Researcher: The target is a type II toxin-antitoxin system HicA family toxin from Sphingobacterium sp. SGG-5.

Target sequence: MISISQYNLDKIEALVENIGYKIRYEKGNFRTGACVLQHTKVIVVNKFSTLEIKINSLIQLIREFEINIKDLDEKQGQFYKSLLKEER

Starting minibinder: MKVEKKGNTLTIRLDSGIIVEVTALENKIKIKVISDKGTREYVVEKSERLRKKGVDLDNVKVSLADVEGLDLVQAEIPTKDGRVMQHFVEL

Modelled complex:
């Protein structure tokens, strides 16, 4: 499990952007999730959620995406593999 | 709200009159939203993990999302291993 830090949030955001998602921080009462808006893949992040919730929500989404690790550079590939490590 | 399941499709009628159909297929999940703005269909491709774990249609929840400036339905789609996918569908 990665540490809760802005640095790690930035790394997570860079990863999802590299695979084609735009990140939108929005206000409201909703849970962070993925969609397509106007033909663009988008993750809508709840702006008011804590740093921990932002990170954990994005990791949960990343674990369910179909990602080709060959599209990632070596550092991002290793980071992605660390995010896939999970307990049941 | 009224909920009906037929085979691999869950149909949910929201109090607003919006109808959401969630269909679990082998390689994808189809989310169809029927409203006064028309019919929208969105496809979520299943990852290998999702194909192996399966979708828990009995516990799918939908709602109108409270997101400023966007008209979205939020679909909460659980997997049988206890995780939950969060997807929006634009109206």
């Amino acid at each position: 499990m990665i540490s809760i830090s802005q640095y790690n949030l930035d790394k997570i955001e860079a990863l999802v952007e590299n695979i084609g998602y735009k990140i939108r921080y929005e206000k409201g009462n909703f849970r962070t999730g993925a969609c397509v808006l106007q033909h663009t893949k988008v993750i809508v992040v709840n702006k008011f959620s804590t740093l921990e919730i932002k990170i954990n929500s994005l990791i949960q989404l990343i674990r369910e995406f179909e990602i080709n690790i060959k599209d990632l550079d070596e550092k991002q590939g290793q980071f992605y593999k660390s995010l896939l490590k999970e307990e049941r | 709200m009224k909920v009906e399941k037929k085979g691999n499709t869950l149909t949910i009628r929201l109090d607003s009159g919006i109808i959401v159909e969630v269909t679990a297929l082998e390689n994808k999940i189809k989310i169809k939203v029927i409203s006064d703005k028309g019919t929208r269909e969105y496809v979520v491709e299943k990852s290998e993990r999702l194909r192996k774990k399966g979708v828990d249609l009995d516990n799918v929840k939908v709602s109108l999302a409270d997101v400023e400036g966007l008209d979205l339905v939020q679909a909460e789609i659980p997997t049988k291993d206890g995780r939950v996918m969060q997807h929006f569908v634009e109206l």

All structures and binding effects here are model predictions, and experiments might show something different.

What does mutating binder glutamate 45 to lysine do?

Modeller: Predicted binding is essentially unchanged, so the starting design remains the baseline. This strand residue has no steady target contact as glutamate, and lysine only grazes target Glu64 and Glu66. Binder Glu48 loses its backbone hydrogen bond to target Glu66.

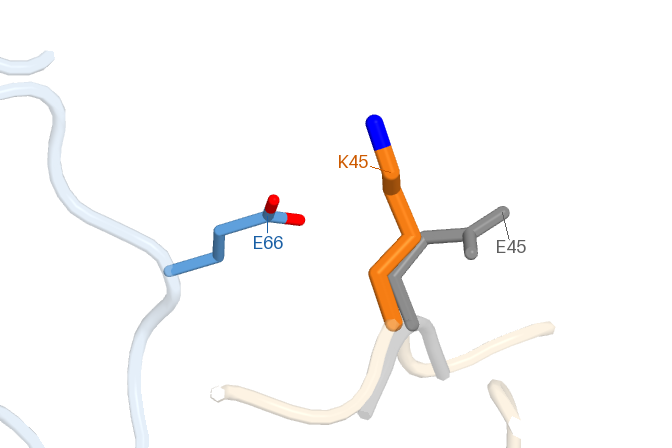
Glutamate 45 to lysine, with the old side chain in gray, the new one in orange and target Glu66 in blue. Each close-up shows one of several predicted models, with close polar atoms joined by dashes; the text follows the consensus of the predictions, so the two can differ.

Researcher: What about leucine 50 to glycine with glutamine 74 to glutamate?

Modeller: Computed binding goes down sharply, and no reliable bound arrangement emerges. In the baseline, helical Leu50 brushes target Glu64, while Gln74, on a strand, lies against target Arg31 and hydrogen-bonds to its backbone. Glycine may loosen the helix and glutamate lacks glutamine's hydrogen-bond donor, so either could be responsible.

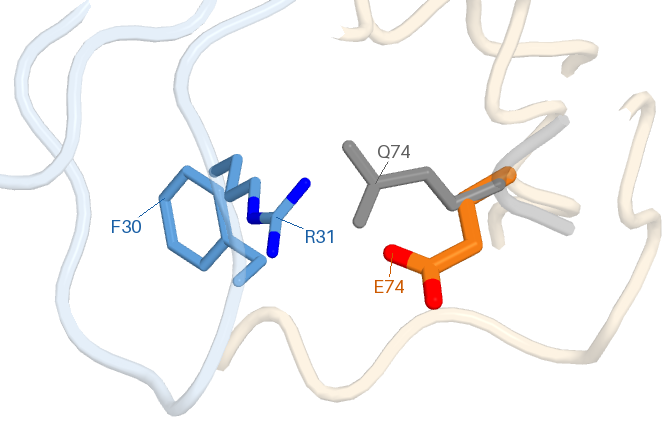
Glutamine 74 to glutamate, with target Phe30 and Arg31.

Researcher: And aspartate 36 to glutamate with glutamate 45 to lysine?

Modeller: This variant is predicted to bind about as well as the baseline and is not kept. Loop position 36 makes no steady target contact either way, and Lys45 again only skims target Glu64 and Glu66.

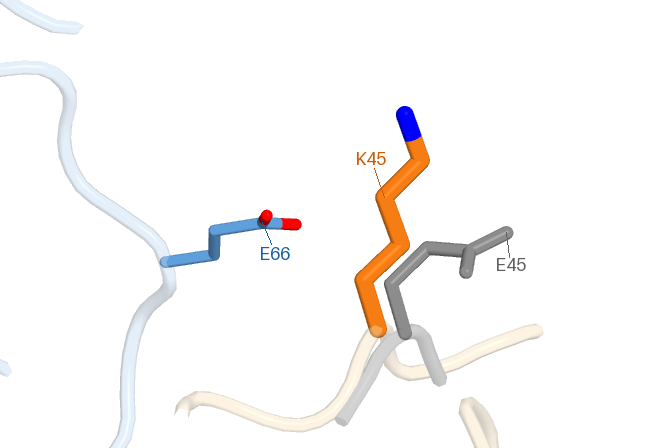
Glutamate 45 to lysine, with target Glu66.

Researcher: How do valine 67 to isoleucine and phenylalanine 88 to serine fare together?

Modeller: Predicted binding is greatly reduced. Ile67 preserves the loop's contacts with target Glu26 and Phe30. Ser88 keeps the strand's backbone pairing with target Ala34 and still touches Cys35, but loses the ring's contacts with Phe30, Gly33 and Val44. Binder Asp66 and Glu68 also lose hydrogen bonds. The missing ring is the likelier cause, though this pair cannot establish that.

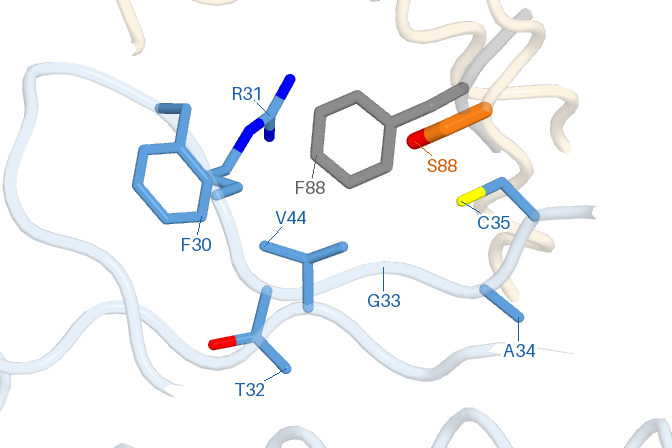
Phenylalanine 88 to serine, with target residues including Phe30, Gly33, Cys35 and Val44.

Researcher: What happens with arginine 49 to proline?

Modeller: Computed binding holds level, and the baseline stays. Arg49, in the binder's helix, only brushes target Arg63, Glu64 and Leu84, so proline seems to give up little by losing those contacts.

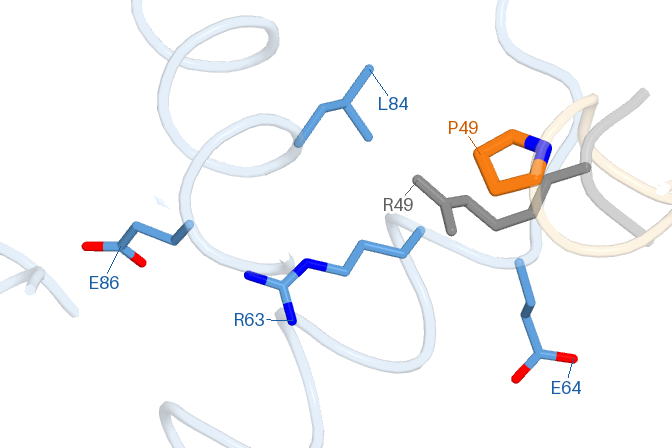
Arginine 49 to proline, with target Arg63, Glu64, Leu84 and Glu86.

Researcher: And lysine 46 to arginine?

Modeller: Predicted binding is about the same, so the mutation is not retained. Both positive side chains make only glancing contact with target Glu66 from this loop. Binder Leu50 settles against target Glu64 without evident benefit.

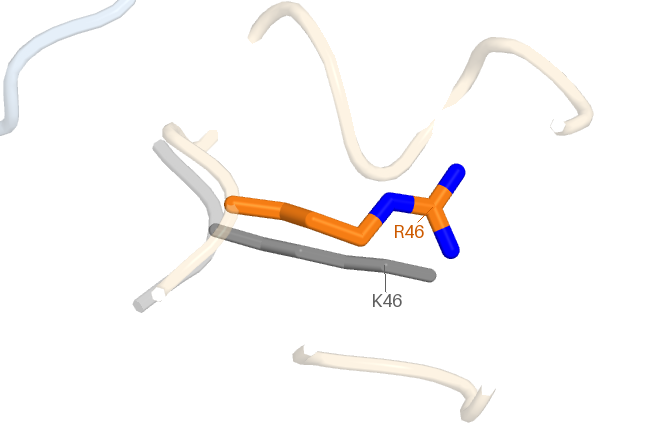
Lysine 46 to arginine in the binder.

Researcher: What does phenylalanine 88 to asparagine do?

Modeller: It is computed to be highly unfavorable, leaving no dependable model of the complex. A small polar amide probably cannot replace the ring against target Phe30, Gly33, Cys35 and Val44. Together with the serine variant, this suggests that the patch needs a large hydrophobic side chain.

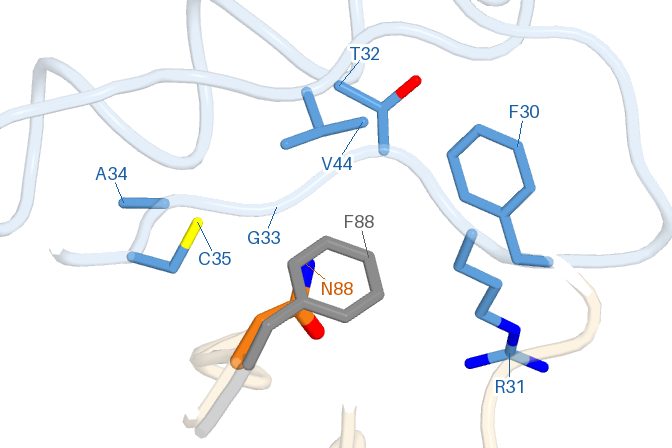
Phenylalanine 88 to asparagine, with target residues including Phe30, Gly33, Cys35 and Val44.

Researcher: What about isoleucine 18 to leucine with serine 35 to threonine?

Modeller: Computed binding goes up, and both mutations enter the baseline. Neither strand position steadily touches the target before or after, so their contacts do not explain the gain. They may subtly adjust the binder's fold, but neither can be credited alone.

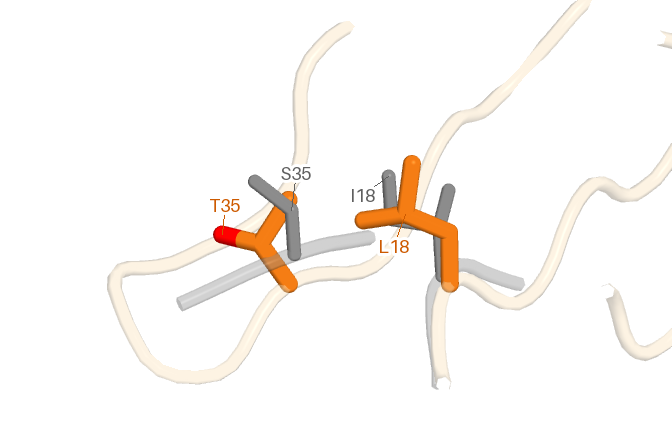
Isoleucine 18 to leucine and serine 35 to threonine in the binder.

Researcher: How about aspartate 66 to tyrosine with glutamate 68 to aspartate?

Modeller: The variant is predicted to bind far worse than the new baseline. Binder Asp66 and Glu68 rest against target Asn29 and Lys27, respectively, and pair with their backbones. Both pairings disappear: Tyr66 only skims the target loop, and Asp68 sits near the similarly negative target Glu26. Binder Leu70 also loses contact with target Arg24 and Leu37, suggesting that the whole binder loop is displaced.

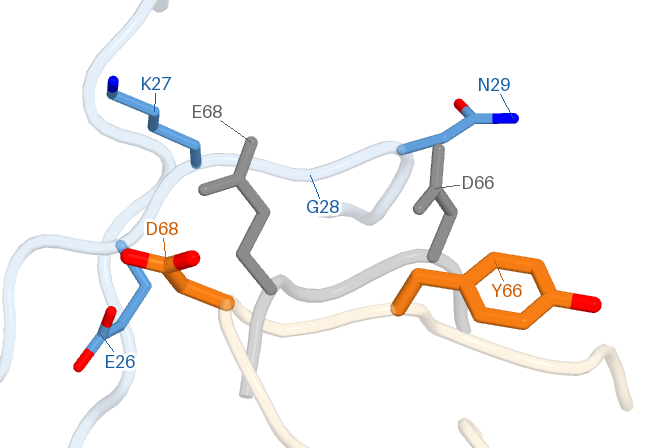
Aspartate 66 to tyrosine and glutamate 68 to aspartate, with target Glu26, Lys27, Gly28 and Asn29.

Researcher: And glutamate 68 to alanine with glutamate 76 to aspartate?

Modeller: Computed binding drops steeply, and the binder's placement becomes uncertain. Alanine could still make a backbone bond, but offers less surface to target Lys27. On the strand, the shorter aspartate may not sustain Glu76's salt bridge with target Arg31. The two effects cannot be separated here.

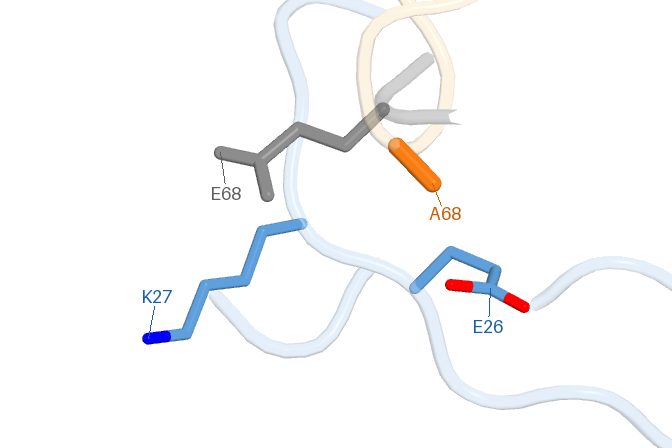
Glutamate 68 to alanine, with target Glu26 and Lys27.

Researcher: What happens with histidine 87 to tyrosine?

Modeller: Predicted binding is improved, and Tyr87 joins the baseline. On this strand, histidine hydrogen-bonds to the backbone of target Ala34, whereas tyrosine lies against that residue. Elsewhere, binder Lys53 gains a salt bridge with target Glu64, while binder Ser47 and Glu48 lose hydrogen bonds. The larger ring may suit the nonpolar alanine, though these other shifts leave the cause uncertain.

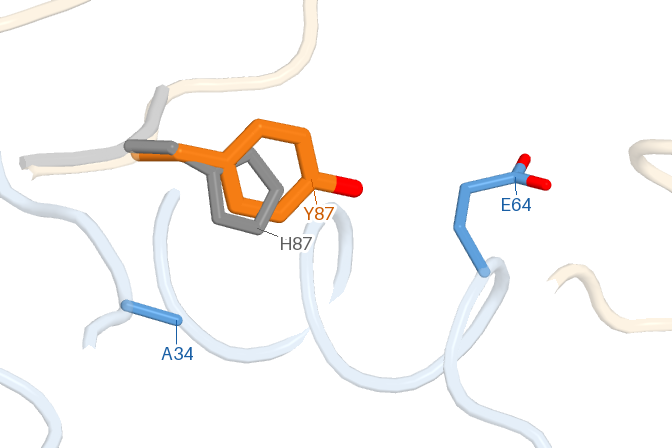
Histidine 87 to tyrosine, with target Ala34 and Glu64.

Researcher: And leucine 72 to tyrosine?

Modeller: That is computed to be strongly unfavorable, with no trustworthy bound structure. Leu72, on a strand, only lightly touches target Leu37, so lost contact hardly explains it. There may be no room for a larger, more polar side chain.

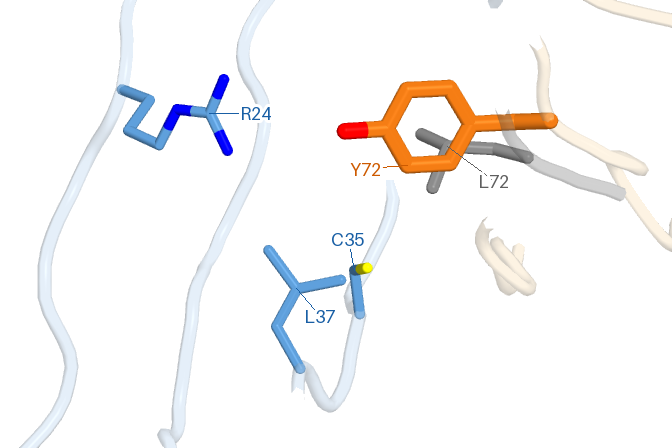
Leucine 72 to tyrosine, with target Arg24, Cys35 and Leu37.

Researcher: What does glutamine 74 to histidine do?

Modeller: Computed binding goes down a long way. Glutamine's packing against target Arg31 and hydrogen bond to its backbone give way to faint contacts with Arg31 and Thr32. Binder Arg49 and Lys53 also lose contacts, although Arg49 gains a salt bridge to target Glu64. The rigid ring probably cannot reproduce the amide's hydrogen-bond geometry.

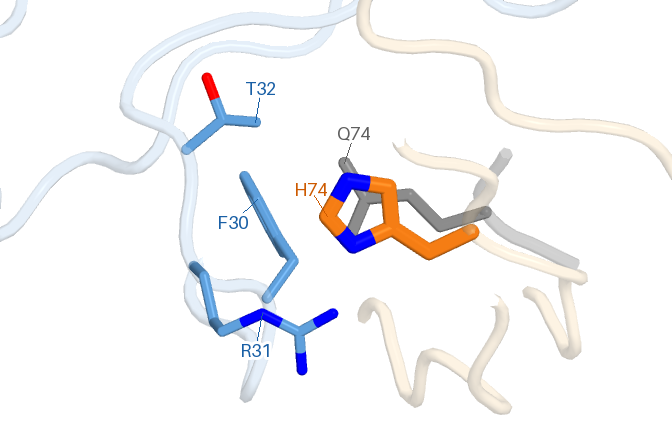
Glutamine 74 to histidine, with target Phe30, Arg31 and Thr32.

Researcher: How about lysine 46 to aspartate with lysine 53 to asparagine?

Modeller: Predicted binding is reduced. Position 46 still grazes target Glu66, while helix position 53 loses its salt bridge with target Glu64. Binder Arg49 and Arg83 pair with that glutamate instead, and Arg49 leaves target Tyr80 and Leu84. A negative charge near target Glu66 might contribute, but neither mutation is isolated.

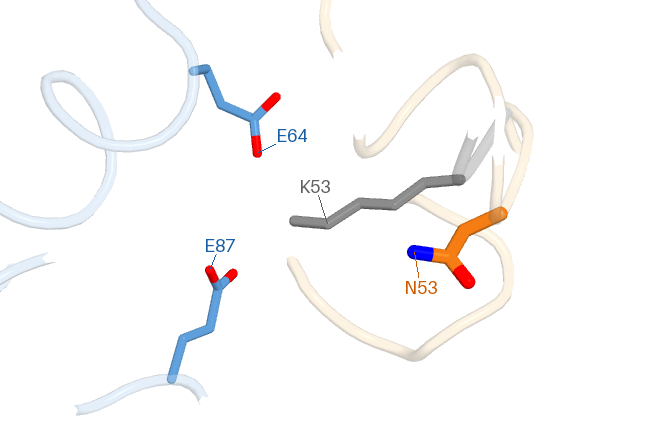
Lysine 53 to asparagine, with target Glu64 and Glu87.

Researcher: And lysine 53 to leucine with valine 67 to aspartate?

Modeller: This variant is predicted to bind much worse. Leu53 loses the bridge to target Glu64, and Asp67 loses valine's packing against target Glu26 and Phe30. Contacts around the binder's helix also rearrange. Aspartate is plausibly a poor neighbor for a glutamate and an aromatic ring, although both mutations could contribute.

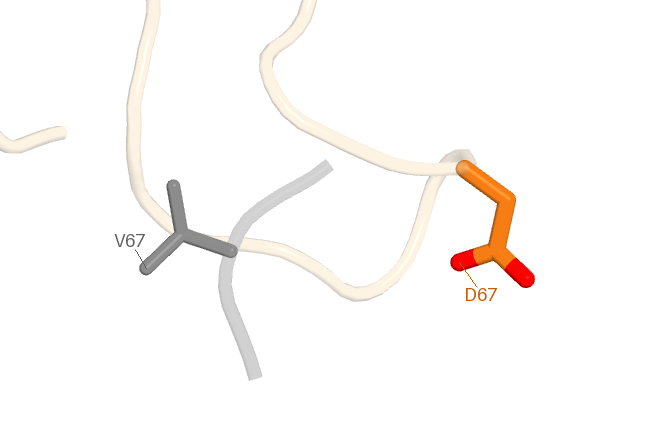
Valine 67 to aspartate, with the old binder superimposed on the new pose.

Researcher: What about lysine 53 to aspartate?

Modeller: Predicted binding is roughly unchanged, and the baseline stands. Asp53 loses the salt bridge to target Glu64, which pairs with binder Arg83 instead. Binder Arg49 also loses its hold on target Arg63, Tyr80 and Leu84. These interactions thus appear replaceable, pointing toward Asp46 and Asp67 as the likelier liabilities in the previous two variants.

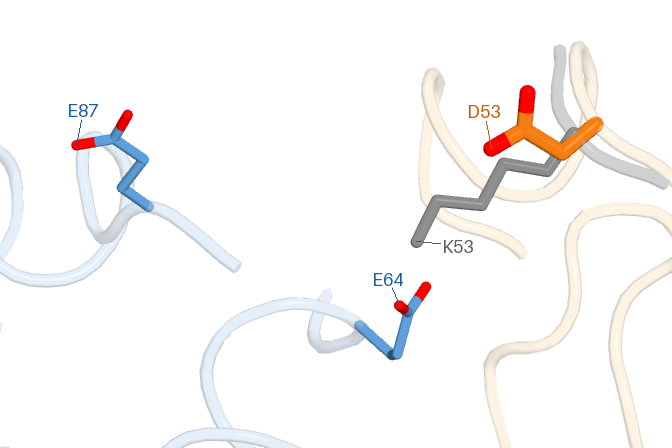
Lysine 53 to aspartate, with target Glu64 and Glu87.

Researcher: Which design is best overall?

Modeller: The one carrying isoleucine 18 to leucine, serine 35 to threonine and histidine 87 to tyrosine. It is predicted to bind far better than the start, with a confidently modelled interface.

Final sequence: MKVEKKGNTLTIRLDSGLIVEVTALENKIKIKVITDKGTREYVVEKSERLRKKGVDLDNVKVSLADVEGLDLVQAEIPTKDGRVMQYFVEL

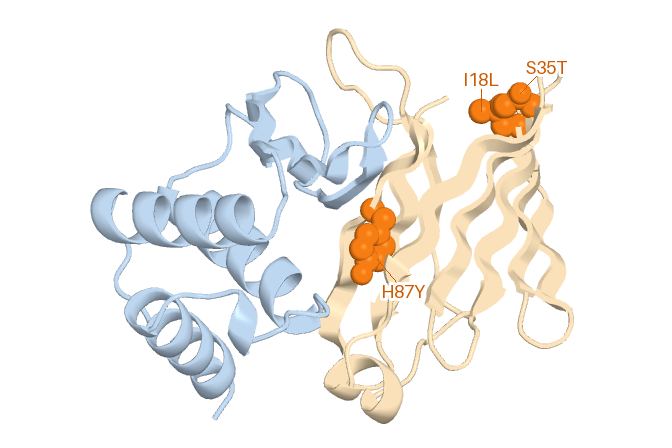
The final complex, with the target in pale blue, the binder in pale orange and side chains that differ from the start as orange spheres.

Researcher: What does this target want from a binder?

Modeller: The predictions favor a binder strand whose Gln86 and Phe88 pair with the backbone of target Ala34. Position 88 suits a large hydrophobic ring against target Phe30, Gly33, Cys35 and Val44, and tyrosine is preferred over histidine at 87. Binder Gln74 supplies an amide to the backbone of target Arg31.

They also favor keeping the binder loop intact, though that evidence comes from paired mutations: Asp66 and Glu68 bond to the target backbone, and a branched nonpolar residue at 67 meets target Glu26 and Phe30. Away from the interface, binder Leu18 and Thr35 are favored together.

The modelled outcomes argue against small polar residues at binder position 88, histidine at 74, tyrosine at 72 and probably negative charge at 67. Changing charge at 45 or 53 appears to matter little, so hydrophobic fit and hydrogen bonds to the target backbone deserve priority.